A proline on an exposed strand, with other prolines close by, gives this site on dihydroneopterin aldolase its character. Charged loops and a stretch of helix lie around it, and a 68-residue minibinder is modelled against them. All structures here are computed, and every change in binding is a prediction of how well a variant meets the target, never a measurement.

The target sequence: MKPFDEPFAAIDGPRLRGRGWSVFVDELKVPARVGIHAHEHEAPQPIVIDARLEYRCEPSEQGEWIDYDGYCARIASYLAHKPHTRLLETLVADIAALSFREWPALESLTLSVHKPKIRPGTKRVGVSLDWTRGDYLRWTGAAGQI

The starting binder: GKVSAVAVWEKKGKYYIAIWIEDENDPDDLNQFKYEISKEDYEILYKKQYEVDEEFLKSFARKVLANQ

The two are predicted to dock like this:
Amino acid sequence: MKPFDEPFAAIDGPRLRGRGWSVFVDELKVPARVGIHAHEHEAPQPIVIDARLEYRCEPSEQGEWIDYDGYCARIASYLAHKPHTRLLETLVADIAALSFREWPALESLTLSVHKPKIRPGTKRVGVSLDWTRGDYLRWTGAAGQI
Amino acid sequence: GKVSAVAVWEKKGKYYIAIWIEDENDPDDLNQFKYEISKEDYEILYKKQYEVDEEFLKSFARKVLANQ
């Protein structure tokens, strides 16, 4: 069913956040080279990723849609070969930038990363980022400015 | 337990595998096992990481654990 050019599309009506498709990933556990402490530079460690990806257009055979298996695999491969990143905030921003760069249909991303059980008495501690494509474009423009 | 993640890396001419296993009582609690591996095994596993061949990586990890 096409969202906006079929008779059935009139039933749904436009919604700001529901104007298309949403892909979600819960608790993707992958190794990464990350952290500021000396022992963290010695070896990769697991991180846990949660992501919500929103895009407007229908999937197409020409690859504008988001394949959730492909997304998870790309993140895993990216992190497996990424040089060590000191700050978790930097790692999260790098993953976000990769996401917007490689999936042109992506309009909004909510991305959270945490390390498993790193603080006694605290269930989870991590970093979360919520970007639109506009935020991504401003980020890349700011990073390119002198 | 359940193998949750596997990684391989090189440091100072030596090659390593890390295997993370979910704790029986809390899947957010990962037990880590590290072993030195041969360069030949590292090269195979490094390629499998790039290909994201999870079944191969986890199968190899279980074999490593069984040989300890």

That proline is the target's P31, and the binder's A5, A7 and W20 rest against it. Binder W9, W20 and L30 cover parts of the neighbouring surface, which includes target P44, P46 and P116. Binder K11 and E22 form salt bridges with target E42 and K29, an acidic binder loop faces target K117 and R124, and binder Y50 and V52 lie against the target's helix. Substitutions always refer to the binder, and the starting design serves as the running best until something beats it.

Does Q49->R strengthen the binder's hold on the target? No, predicted binding stays roughly where it was. The glutamine, in the binder's first helix, only grazes target A80, whereas the longer arginine packs against it. An alanine offers no partner for the new charge, which may be why the contact adds so little. The substitution is not kept.

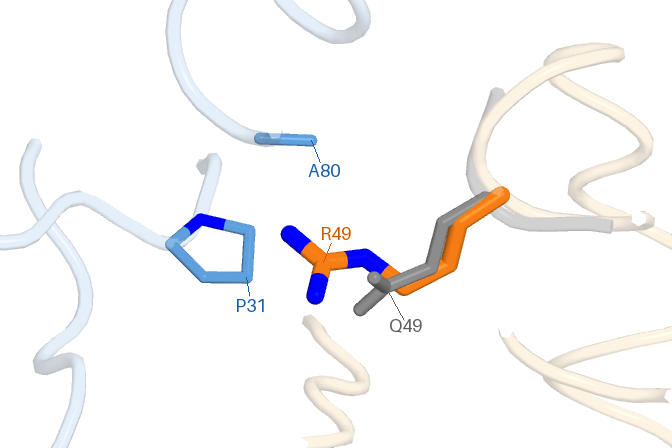
Q49->R near target P31 and A80, with the old side chain in gray, the new one in orange and the target's residues in blue. Each close-up shows one of several predicted models, with close polar atoms joined by dashes; only those that persist from model to model count as bonds in the text.

Does the E22->Y variant lose or gain affinity relative to the running best? Neither, by the prediction, so E22 stays. On the binder's second strand, the glutamate pairs with target K29, while the tyrosine finds no lasting contact. Meanwhile binder D28 picks up target H114 and P116, so gains in the loop may offset the missing salt bridge.

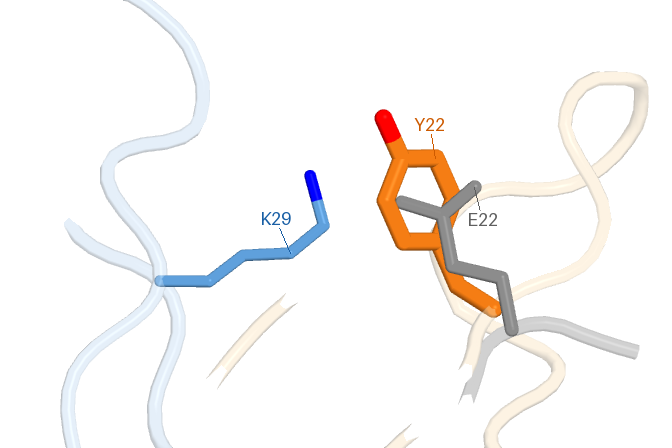
E22->Y beside target K29.

Do P27->D and Y50->L together leave affinity unchanged? No, predicted affinity rises a great deal, and this becomes the running best. In the binder's loop, D27 keeps the proline's backbone hydrogen bond to target K29, although it brings a like charge near target E27. Binder D28 leaves that same glutamate, gives up its salt bridge with target R124 and hydrogen bonds to H114. In the first helix, L50 packs on target A80 as well as H81, where the tyrosine packed on H81 alone. A better seated loop or a snugger helix contact could be responsible, and neither substitution can be credited separately.

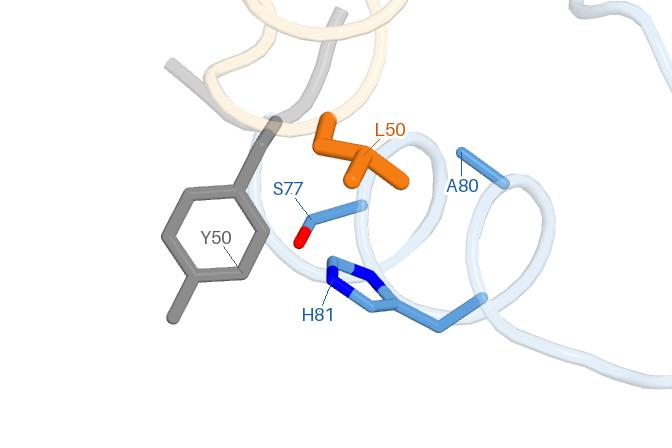
Y50->L with target S77, A80 and H81.

Is the variant with W20->Y and L30->N better, worse or tied? Much worse in the model, and both are dropped. The tryptophan on the second strand spans target P44, Q45 and P46; the tyrosine packs only on P46 and hydrogen bonds to the backbone of P44. On the third strand, asparagine loses the leucine's contacts with target P46 and P116, and the whole binder shifts. Proline rings suit nonpolar partners, so the smaller greasy surface is a plausible cause, though the blame cannot be divided.

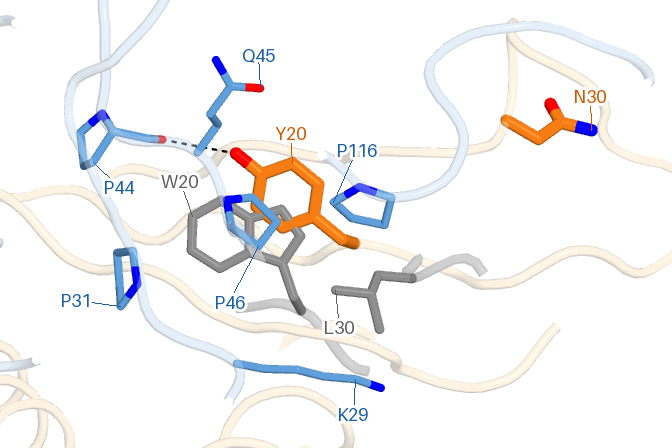
W20->Y and L30->N with target K29, P31, P44, Q45, P46 and P116.

Does Q32->E tighten binding? Yes, the prediction is stronger, and E32 joins the running best. Neither side chain at this third-strand position makes a lasting contact with the target. Elsewhere, binder W20 settles onto target P31 and binder D28 recovers its salt bridge with R124. The effect seems indirect, and the contacts do not reveal how it arises.

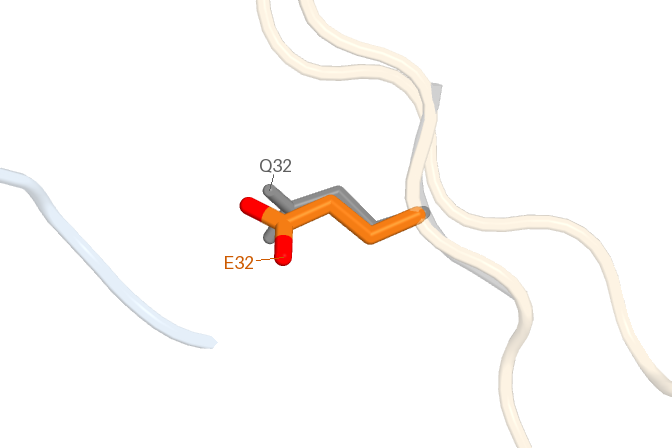
Q32->E, with no target residue near enough to be drawn.

Relative to the running best, does E22->Q gain affinity or lose it? The model shows neither gain nor loss, and the glutamate remains. Glutamine trades the salt bridge with target K29 for a hydrogen bond, while binder D27 loses both its bond to K29 and its closeness to target E27. Taken with the tyrosine, this suggests that position 22 does not need a charge.

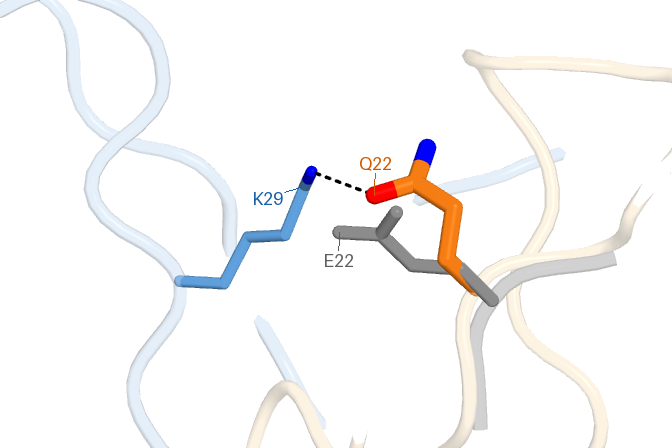
E22->Q beside target K29.

Does L30->R leave affinity intact? No, predicted affinity drops sharply, and the leucine is retained. It packs on target P46 and P116, whereas the arginine holds on to nothing. The adjoining binder loop also loses its hydrogen bonds to target K29 and H114. A charged side chain probably makes a poor partner for these proline rings, and without that support the loop may slip.

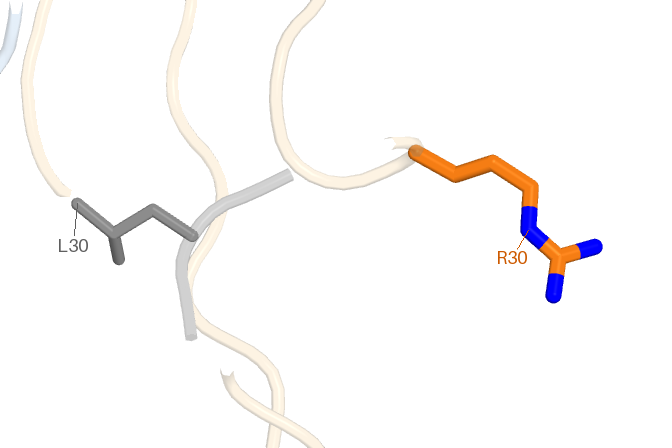
L30->R, with the old binder laid onto the new pose and no target residue close enough to draw.

Where does K11->F with W20->L belong: better, worse or tied? It is predicted to be far worse, and is set aside. On the first strand, phenylalanine still lies against target E42 but cannot form the lysine's salt bridge. Leucine at position 20 reaches only target P46, abandoning P31, P44 and Q45, and binder A7 comes off P44. Losing the broad indole ring looks costly, although this pair does not isolate it.

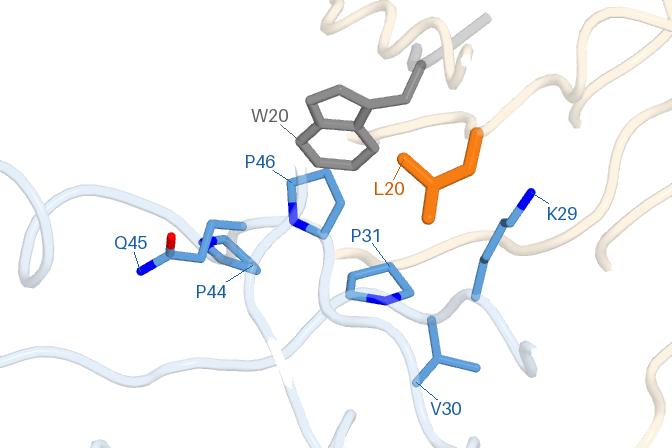
W20->L with target K29, V30, P31, P44, Q45 and P46.

Do A7->L and E22->Y strengthen the hold? No, predicted binding is much weaker, and neither is carried forward. The alanine on the first strand sits against target P31 and P44, and the glutamate pairs with K29, but the variant has no reliable placement from which to read new contacts. Since E22->Y alone made little difference in the starting design, suspicion falls on the leucine, which may be too bulky.

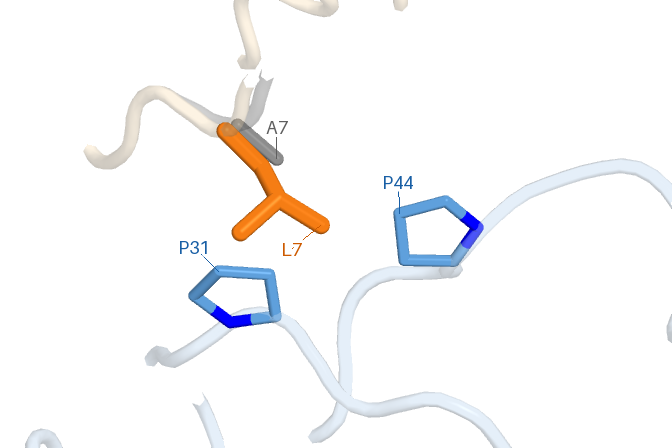
A7->L near target P31 and P44.

Does A7->V gain or lose affinity against the running best? It loses affinity in the model, so the alanine stays. Valine still packs on target P31 and P44, but binder A5 loses P31. Perhaps the branched side chain props the strand slightly away from the target.

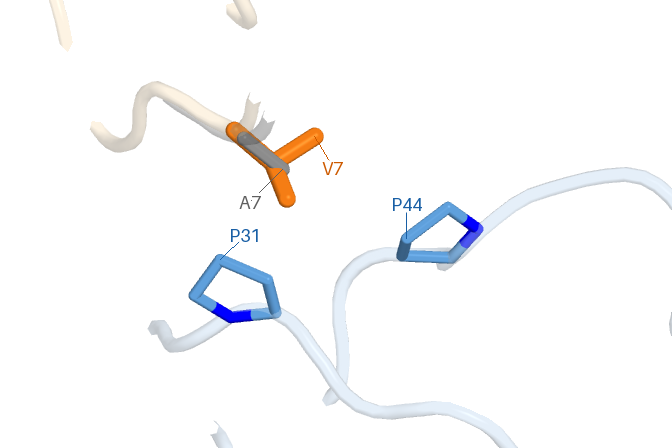
A7->V against target P31 and P44.

Does affinity survive A7->W combined with L30->M? No, the predicted loss is large, and the running best stands. The original residues touch target P31 and P44, and P46 and P116, respectively, while the variant cannot be positioned with any certainty. Tryptophan would be expected to crowd a spot that tolerates valine poorly, but methionine may contribute too.

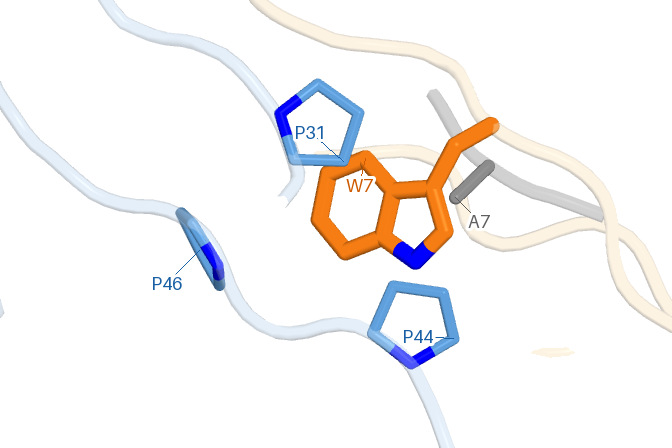
A7->W near target P31, P44 and P46.

Would you call K11->H better, worse or a tie? The prediction is a tie, and the lysine stays. Histidine keeps the packing against target E42 without the salt bridge, and binder W20 loses its contact with P44. The charge pair appears to matter little, as is common where water competes for both partners.

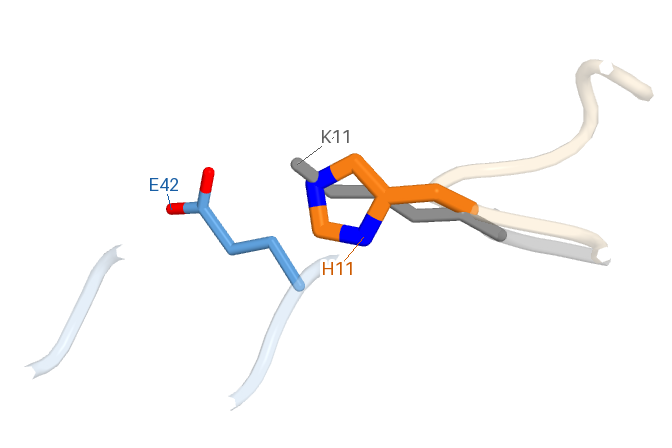
K11->H beside target E42.

Does L30->F give a firmer grip? No, modelled binding gets weaker, and the substitution is discarded. Phenylalanine keeps the leucine's contacts with target P46 and P116 and adds K29, so missing contacts cannot explain it. The loss is smaller than with arginine, suggesting that nonpolar character helps here but that the leucine's shape fits better than a flat ring.

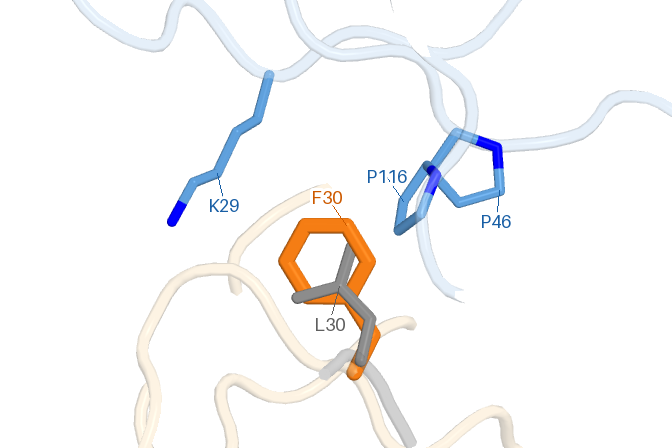
L30->F with target K29, P46 and P116.

What about A7->G: does it lose or gain affinity? It is predicted to lose, and A7 is kept. Without the methyl group, the position hardly reaches target P31 and P44, and binder A5 again loses P31. Glycine may also loosen the strand. With both smaller and larger residues faring worse, the space seems to be about the size of alanine.

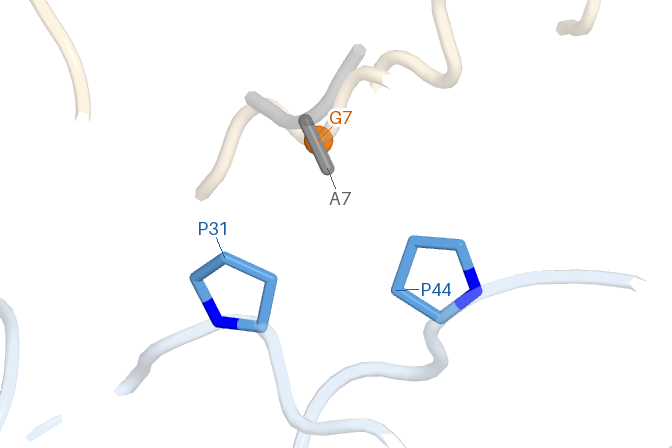
A7->G near target P31 and P44.

Do S4->V and V6->I leave affinity intact? Yes, predicted affinity is about the same, and neither is adopted. On the first strand, valine packs on target K29, which the serine only brushes, while isoleucine stays as marginal to P31 as the valine it replaces. Binder D28 adds a hydrogen bond to the backbone of target K117. These additions apparently count for little.

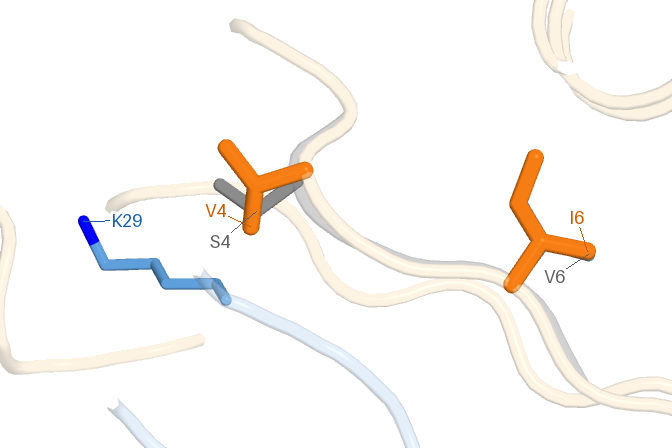
S4->V and V6->I, with target K29.

Is K11->R better, worse or level with the running best? Level, according to the model, so nothing changes. Arginine packs on target E42 but, despite its positive charge, does not keep the salt bridge. This agrees with the histidine result and suggests that the bridge is dispensable.

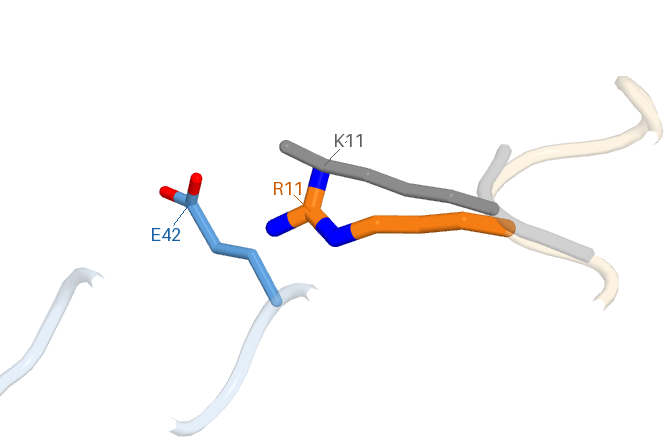
K11->R beside target E42.

Does V52->G strengthen the binder's hold? Yes, predicted binding improves, and this becomes the running best. The valine, in a binder loop, packs on target A76 and S77, while glycine only skims that helix. However, binder E54 now reaches A76, and binder D28 gains target P116 and the backbone of K117. Binder A5 loses P31, and W9 loses its hydrogen bond to the backbone of target E42. Removing the side chain may let the binder settle differently, with gains that outweigh these losses.

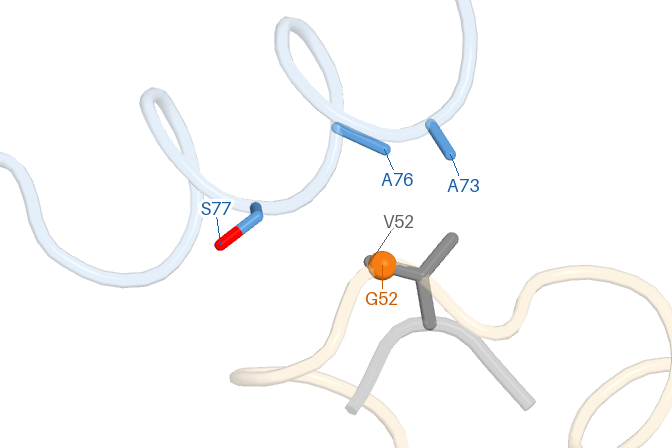
V52->G with target A73, A76 and S77.

The best design overall carries P27->D, Q32->E, Y50->L and V52->G. It is predicted to bind far better than the start, with a confidently modelled interface.

Its sequence: GKVSAVAVWEKKGKYYIAIWIEDENDDDDLNEFKYEISKEDYEILYKKQLEGDEEFLKSFARKVLANQ

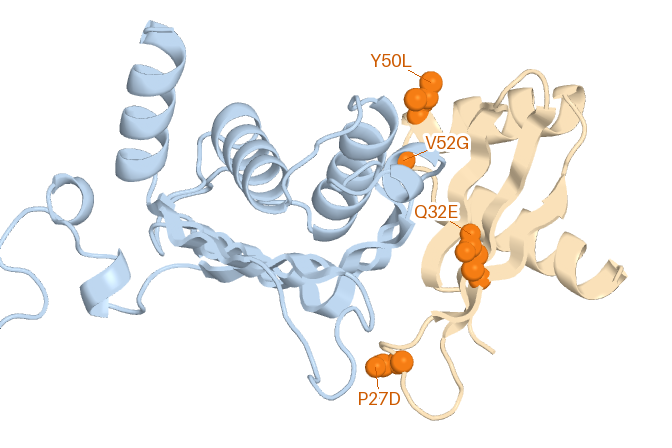
The whole final complex, with the target in pale blue, the binder in pale orange and the side chains that differ from the start as orange spheres.

What does this target want from a binder? Above all, the predictions favor closely fitted nonpolar contacts on its prolines: alanine at binder position 7 against P31 and P44, and leucine at 30 against P46 and P116. They also point to a broad tryptophan at 20 across P44, Q45 and P46, though it was only ever replaced alongside another residue. Binder W9 covers target A43 and P44 and remains untested.

Around this core, the favored design has an acidic loop from D26 to D29, with D28 engaging target H114, K117 and R124, and a glutamate at 32 just outside the interface. Along the target's helix, it has leucine at 50, which arrived together with D27, and glycine at 52. Binder positions 11 and 22 appear able to do without their salt bridges. The predictions argue against growing or shrinking A7, putting arginine or an aromatic ring at 30, and trimming W20, and they give no reason to assume that an extra contact is an improvement.